The target was the bacterial ribosomal protein S18 acetylase RimI-like enzyme.

Target sequence: MTVIRRATVDDVEVLAPLFDSYRQFYGQEPDLPRARAFLADRFTHSESIIFIASNGGGEYVGFVQLYPSFSSVRAARTFILNDLFVCPSGRRAGVAGELLLEAARFAHAVGAIRLTLSTAHTNEPAQKLYESLGWKLDQDFRSYVLTI

Starting binder sequence: SDYLSKKQKDKTKKFLKDNGFTDEKVEIIIWLINNEVEQVQEELGIKLSDEDVKKVIKGFIDEWFPQIDSKKLDLN

A model of the two together, with the target as the first chain:
């Protein structure tokens, strides 16, 4: 049975290994101190909302992290689901979905008008849909980046 | 903003309930699917047809709830 709860700063030590594994999945070197400091800073500045998943044996197996955002045009709060990770020992059907549902319940309950799903987990299905409809991705058309 | 037709919404809710989701979870999933349709429309700069919305519904279920057989969801 998967148990999901909101994390606090007291959970930084259990989150840090999961976050470090998440970062490694995206090609970063192992760096537990950096992972720990990043998470602590997010809690210190109230810059993210994190939910952590544990299995029936009490092992922590995944997390989801939301960053607050806003729609100025609609004068409303939103959230970006930026990070989602489930470790191999917790990788069975349902854990990622349970993390999503809990994050969405929170976002909806606090009045957010949208939870934007912005992870690699969600990119491939949308891209395959667009391609099946005859559409082509034009990466150069929609954004501008100034490197400072 | 509700991008699912009443028929699509009603059939999706029934399908999710039949697969064991509570009423609360069903409403949240519908909310999330609506967000996804909106996001796709914004990214592409278009309004999705009903057929495209059906694909978004099934794709969302396949991605996030792969234990559910979305082929059994009849949106026609």
């Amino acid at each position: 049975m998967t148990v999901i709860r909101r994390a606090t700063v007291d959970d930084v030590e259990v989150l840090a290994p999961l976050f470090d594994s998440y970062r490694q999945f995206y090609g970063q070197e192992p760096d537990l101190p950096r992972a720990r400091a990043f998470l602590a800073d997010r809690f210190t500045h109230s810059e993210s909302i994190i939910f952590i998943a544990s299995n029936g044996g009490g092992e922590y197996v995944g997390f989801v992290q939301l960053y607050p955002s806003f729609s100025s045009v609609r004068a409303a709060r939103t959230f970006i689901l930026n990070d989602l990770f489930v470790c191999p020992s917790g990788r069975r059907a349902g854990v990622a979905g349970e993390l999503l549902l809990e994050a969405a319940r929170f976002a909806h309950a606090v009045g957010a008008i949208r939870l934007t799903l912005s992870t690699a987990h969600t990119n491939e299905p949308a891209q395959k849909l667009y391609e099946s409809l005859g559409w082509k991705l034009d990466q150069d058309f929609r954004s501008y980046v100034l490197t400072i | 903003s509700d991008y699912l037709s009443k028929k699509q919404k009603d059939k999706t809710k029934k399908f999710l309930k039949d697969n064991g989701f509570t009423d609360e979870k069903v409403e949240i999933i519908i909310w999330l699917i609506n967000n996804e349709v909106e996001q796709v429309q914004e990214e592409l700069g278009i309004k999705l047809s009903d057929e495209d919305v059906k694909k978004v519904i099934k794709g969302f279920i396949d991605e996030w709830f792969p234990q559910i057989d979305s082929k059994k969801l009849d949106l026609n």

All structures and effects below were computed with a model, and remain plausible predictions that no measurement has checked.

The first mutant carried W64Y and F65M. In the starting binder, the initial template, Trp64 lay against target Leu84, Ala96, Leu100, Leu117 and Thr122, and Phe65 against target Gly97 and Leu101. Predicted affinity was far lower. The mutant could not be placed reliably, perhaps because the replacements covered this hydrophobic patch less well.

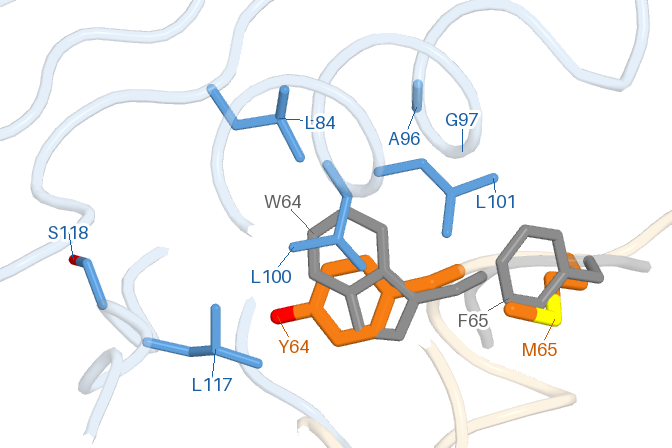
W64Y and F65M near target Leu84, Leu100, Leu101 and Leu117, with old side chains gray, new ones orange and target residues blue. The close-ups each come from a single predicted structure, whose polar contacts are dashed; a bond that most other predictions lack is treated as absent in the text.

I46K and E63L changed a loop isoleucine touching target Trp135 and a helix 3 glutamate touching target Pro125. The pair was predicted to improve binding, and this mutant became the template. Binder Leu63 kept the proline contact, while Lys46 had no stable partner and Lys55 left target Leu129. Leucine may have suited the nonpolar proline ring better than a carboxylate, though neither mutation was tested alone.

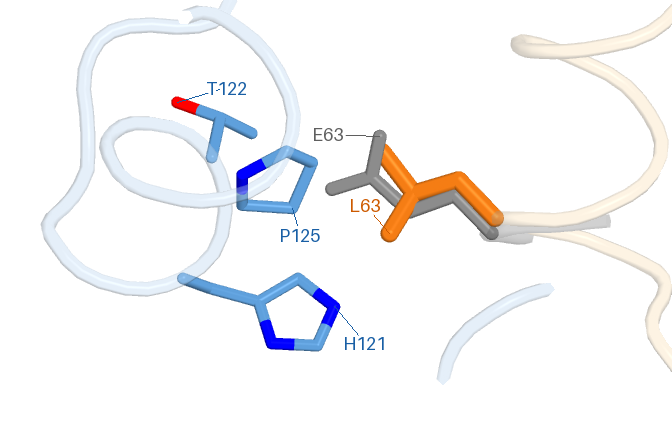
E63L beside target His121, Thr122 and Pro125.

E42K and L44F altered helix 2, where Glu42 formed a salt bridge with target Arg114 and Leu44 met target Trp135. They were predicted to impair binding severely and were dropped. No dependable complex emerged. A lysine facing arginine could have replaced attraction with repulsion, but the bulkier phenylalanine may also have mattered.

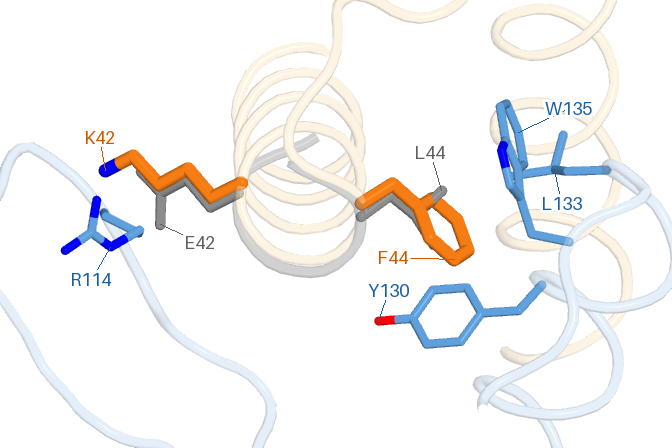
E42K and L44F, overlaid on the template's pose, near target Arg114 and Trp135.

Next came N35V and E38R. Binder Asn35 touched target Arg114 and hydrogen-bonded to the backbone of target Leu115, while Glu38 formed salt bridges with target Arg74 and Arg114. Predicted affinity fell steeply, and the binding mode became uncertain. Valine's side chain cannot hydrogen-bond and arginine would repel the target arginines, so either could have been responsible.

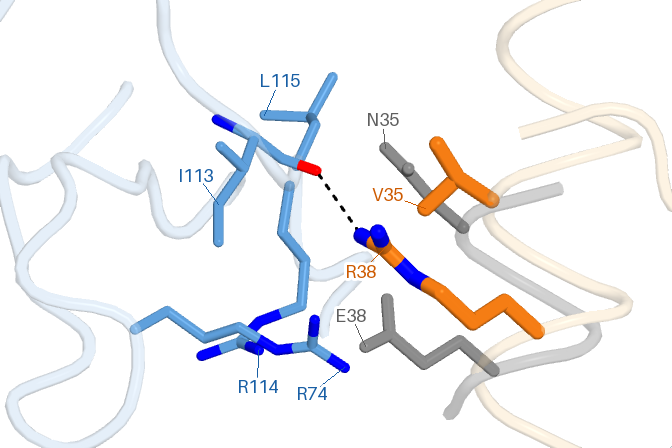
N35V and E38R with target Arg74, Arg114 and Leu115.

In helix 3, V56I and F60E replaced a valine contacting target Leu129 and a phenylalanine contacting target Leu100 and Leu117. The mutant had much lower predicted affinity and no trustworthy placement. Burying a charge among leucines seemed a likelier cause than adding one carbon to valine, although the two were not separated.

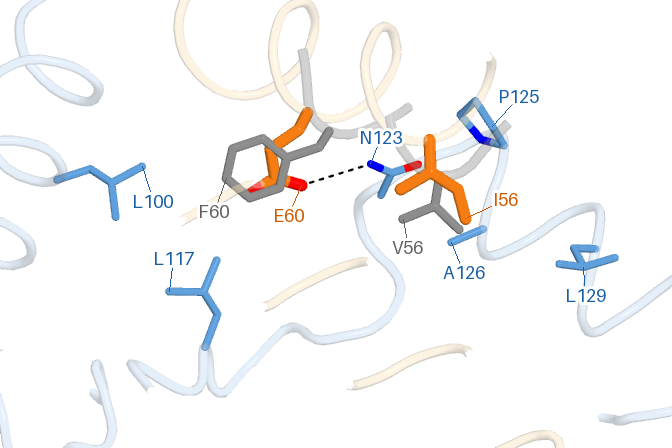
V56I and F60E near target Leu100, Leu117 and Leu129.

E38N was combined with Q39L. Binder Glu38 paired with target Arg74 and Arg114, whereas Gln39 only grazed target Thr116 and Leu117. Together the mutations were predicted to impair binding greatly. New contacts could not be assigned, but losing the negative charge beside the arginines was a plausible cost.

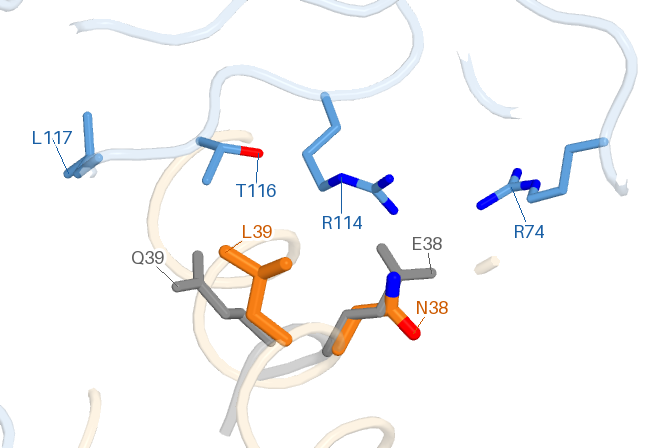
E38N and Q39L, superposed on the template's pose, with target Arg74, Arg114, Thr116 and Leu117.

N35W and K46I replaced the asparagine that met target Arg114 and the Leu115 backbone, and a loop lysine with no lasting contact. Affinity was predicted to be far lower, and the complex was poorly defined. Since K46I merely restored the starting residue, suspicion fell on tryptophan, which probably could not reproduce asparagine's hydrogen bond.

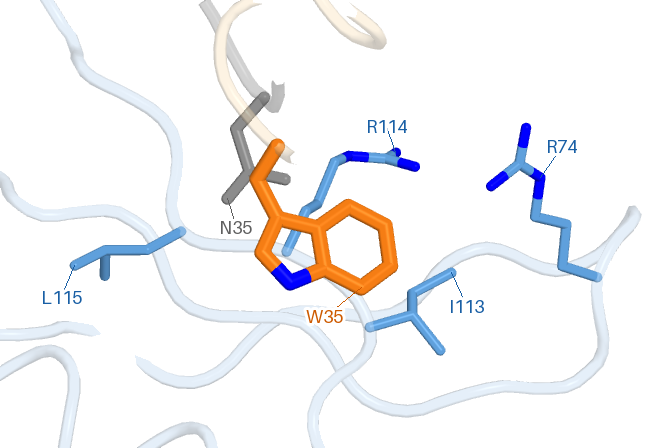
N35W beside target Arg74, Arg114 and Leu115.

Another mutant combined L32F and D52G. Binder Leu32 sat among target Leu100, Ala104 and Leu115, and Asp52 rested against target Leu133. The model predicted a large impairment of binding and did not settle on an orientation. The ring may have crowded a leucine-sized space, or glycine may have destabilized helix 3.

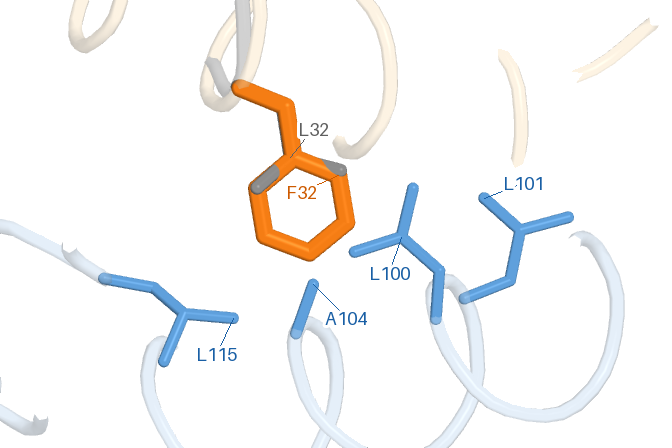
L32F, laid over the template's pose, among target Leu100, Ala104 and Leu115.

W31I and N35Y lay one helical turn apart. Binder Trp31 spanned target Ala104, Ala107, His108, Ile113, Arg114 and Leu115, and Asn35 shared the last two partners. Predicted affinity dropped sharply, leaving no credible interface to inspect. Isoleucine presumably could not cover the indole's broad footprint, and tyrosine may have forfeited the backbone hydrogen bond.

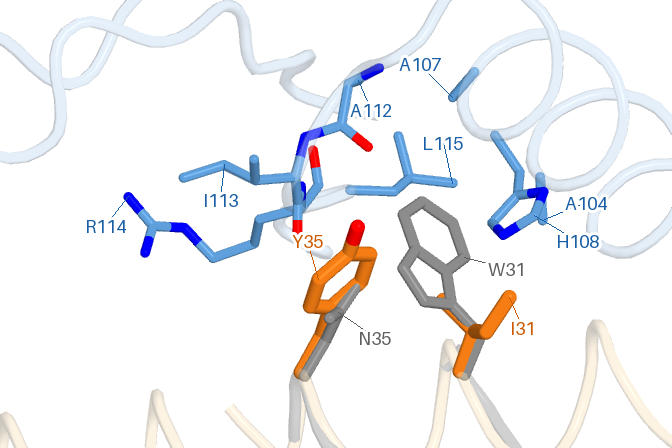
W31I and N35Y, overlaid on the template's pose, against target Ala104, His108, Arg114 and Leu115.

I29R and N35D introduced charges where binder Ile29 touched target Leu101 and Asn35 engaged target Arg114 and Leu115. This pair was predicted to impair binding strongly, and its geometry was unresolved. Arginine may have fitted the hydrophobic contact poorly, while aspartate, despite its similar shape, lacks asparagine's hydrogen-bond donor.

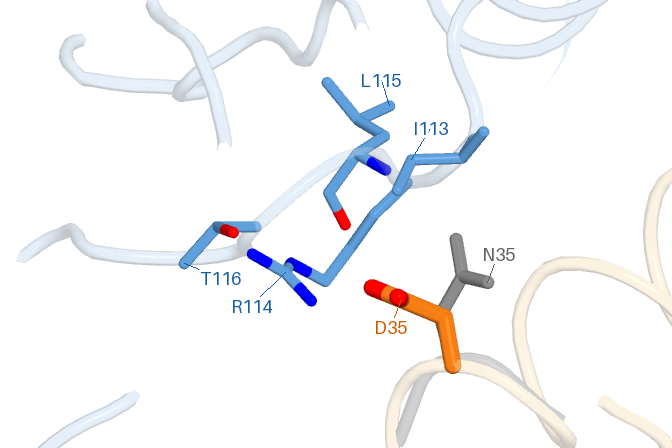
N35D, superposed on the template's pose, near target Arg114 and Leu115.

With E43L and F65Y, the residues replaced were a glutamate hydrogen-bonded to target Tyr130 and a phenylalanine against target Gly97 and Leu101. Much lower affinity was predicted, without a reliable arrangement of the chains. Leucine could not retain that bond, and the added hydroxyl may have been hard to bury.

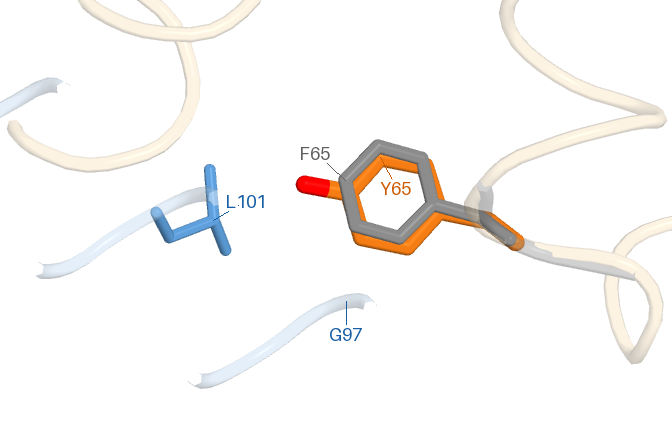
F65Y, laid over the template's pose, beside target Gly97 and Leu101.

L44F was then paired with W64F. Binder Leu44 met target Trp135, and Trp64 met target Leu84, Ala96, Leu100, Leu117 and His121. Predicted affinity was far below the template's. Binder Phe44 still touched target Trp135; Phe64 kept the leucines and gained a backbone-to-backbone hydrogen bond with target Gly97, but lost Ala96 and His121. Helix 2 contacts also shifted, with binder Gln39 engaging target Thr116 and Leu117, Ile28 trading target Arg105 for Leu101, and Trp31 leaving target Ala107. The smaller ring at 64 may have been costly, but so may L44F, which had now appeared in two rejected mutants.

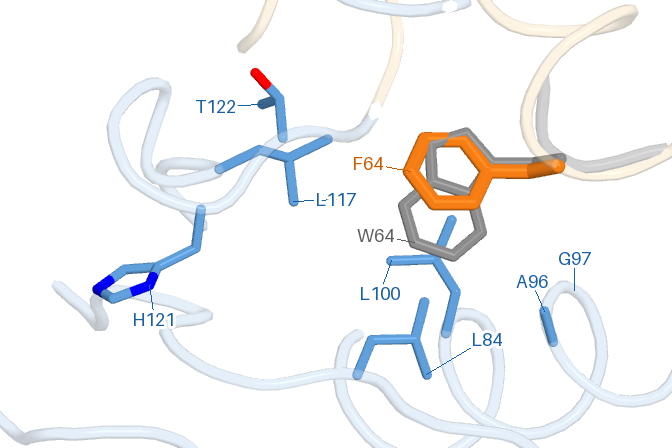
W64F with target Leu84, Ala96, Leu100, Leu117 and His121.

E36F and V40L changed a helix 2 glutamate that just brushed target Leu129 and a valine against target Tyr130. Predicted affinity was much higher, and the mutant became the new template. Binder Phe36 now rested on target Leu129, and Leu40 kept the tyrosine contact. Binder Gln39 gained contact with target Thr116 and a hydrogen bond to the Leu117 backbone, and Val56 reached target Leu133, although Ile28 lost target Arg105 and Phe60 lost target Leu117. The larger nonpolar side chains probably filled this hydrophobic surface better, with each one's share unknown.

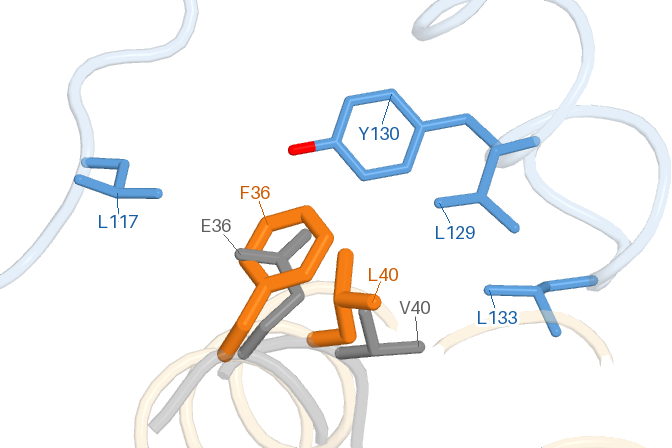
E36F and V40L near target Leu117, Leu129, Tyr130 and Leu133.

On this template, E38Y and D52L replaced the glutamate bridging target Arg74 and Arg114 and the aspartate against target Leu133. They were predicted to impair binding and were not kept. Binder Tyr38 leaned on target Arg114, and Leu52 hardly reached target Leu133. Binder Glu42 lost its salt bridge too, and Lys55 left target Ser132 and Leu133. The lost charge pairing likely outweighed new contacts from binder Glu43 to target Phe141 and from Leu63 to target Pro125.

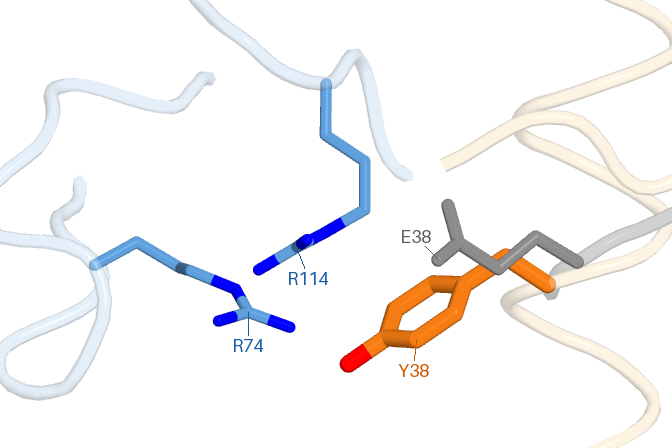
E38Y beside target Arg74 and Arg114.

N35S and F36Y altered neighbors: Asn35, which contacted target Arg114 and the Leu115 backbone, and Phe36, which covered target Leu129. The result was far lower predicted affinity. Binder Ser35 made no persistent contact, and Tyr36 lay against target Glu131 and Ser132 instead. Binder Ile28 regained target Arg105, but Glu38, Leu40 and Lys55 lost target Arg114, Tyr130 and Leu133, respectively. Serine may have been too short to reach the backbone, or the tyrosine hydroxyl may have displaced the helix.

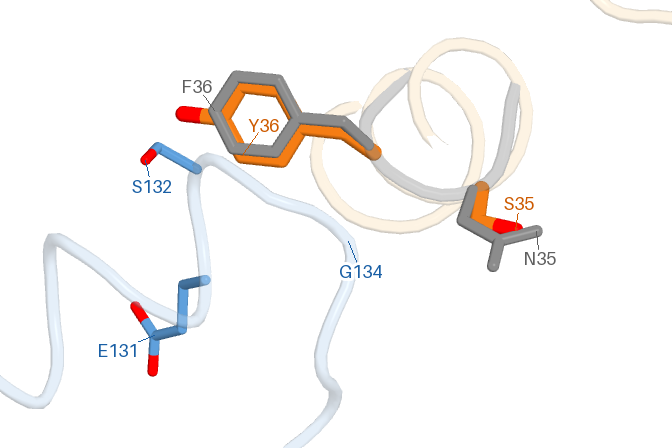
N35S and F36Y near target Glu131, Ser132 and Gly134, with the template overlaid on the mutant's pose.

F21S and W31E replaced a loop phenylalanine that skimmed target Leu101 and the tryptophan covering target Ala104, Ala107, His108, Arg114 and Leu115. Binding was predicted to be heavily impaired, and no convincing complex formed in the model. Removing the indole seemed the likelier cause, given how little the phenylalanine touched, though Phe21 could have supported the binder's fold.

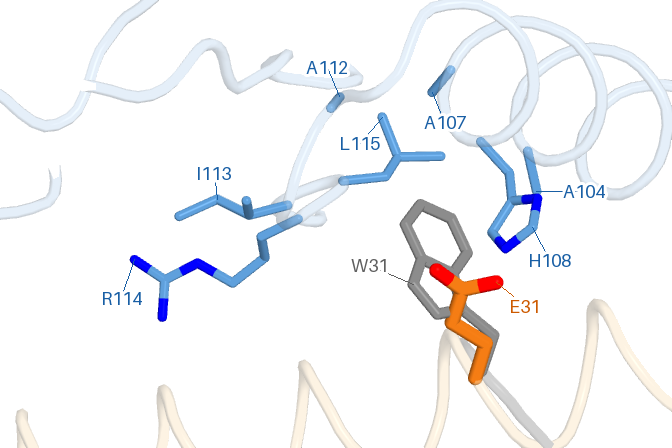
W31E, superposed on the template's pose, against target Ala104, His108, Arg114 and Leu115.

Q39Y was tried with V56H. Binder Gln39 touched target Thr116 and hydrogen-bonded to the Leu117 backbone, while Val56 contacted target Leu133. Predicted affinity was much lower, and the binder's position was uncertain. Tyrosine may have broken the hydrogen bond, and histidine may have been too polar or bulky beside the leucine.

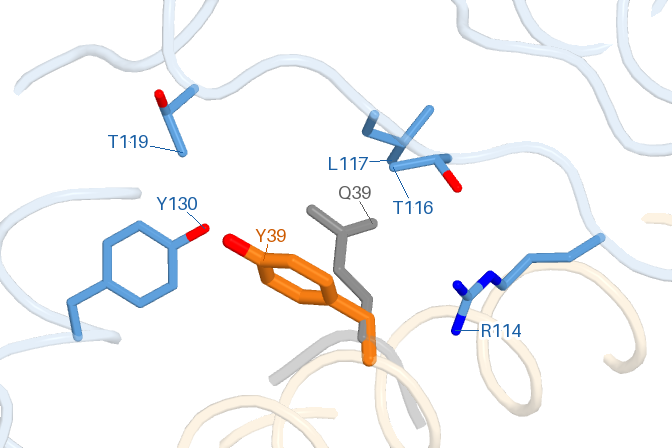
Q39Y, laid over the template's pose, near target Thr116, Leu117 and Tyr130.

The best design overall carried I46K, E63L, E36F and V40L. Its interface was modelled with confidence, and its predicted affinity was far higher than the starting binder's.

Final binder sequence: SDYLSKKQKDKTKKFLKDNGFTDEKVEIIIWLINNFVEQLQEELGKKLSDEDVKKVIKGFIDLWFPQIDSKKLDLN

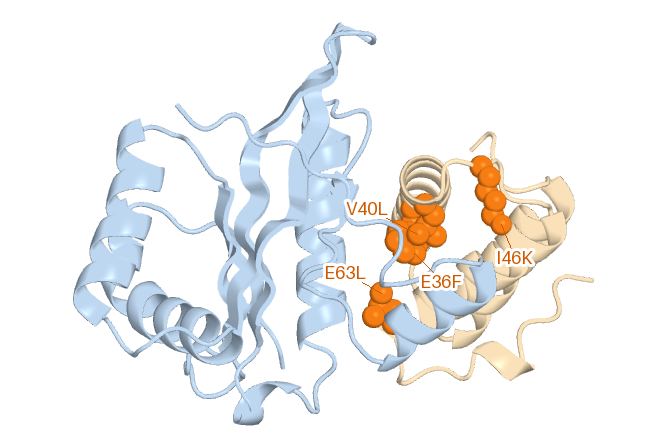
The whole final complex, with the target pale blue, the binder pale orange and side chains that differ from the start as orange spheres.

The predictions favored a broad hydrophobic face built from binder helices 2 and 3 and the following loop. It used tryptophan at 31 over target Ala104 and His108, leucine at 32 against target Leu100 and Leu115, and aromatic Phe60, Trp64 and Phe65 on the target's leucine-rich patch. Both gains added nonpolar side chains facing the target stretch from Pro125 to Tyr130: binder Leu63 in one, Phe36 and Leu40 in the other.

The favored polar groups were specific: amides at binder 35 and 39 to hydrogen-bond with the target strand backbone at Leu115 and Leu117, glutamates at 38 and 42 for the target's Arg74 and Arg114 site, and glutamate at 43 for target Tyr130. The predictions argued against replacing binder Asn35, removing or reversing those negative charges, shrinking either interface tryptophan, putting charges or hydroxyls on the hydrophobic face, and enlarging Leu32 or Leu44 to phenylalanine. Because every mutant carried two mutations, these preferences for single positions remained inferences.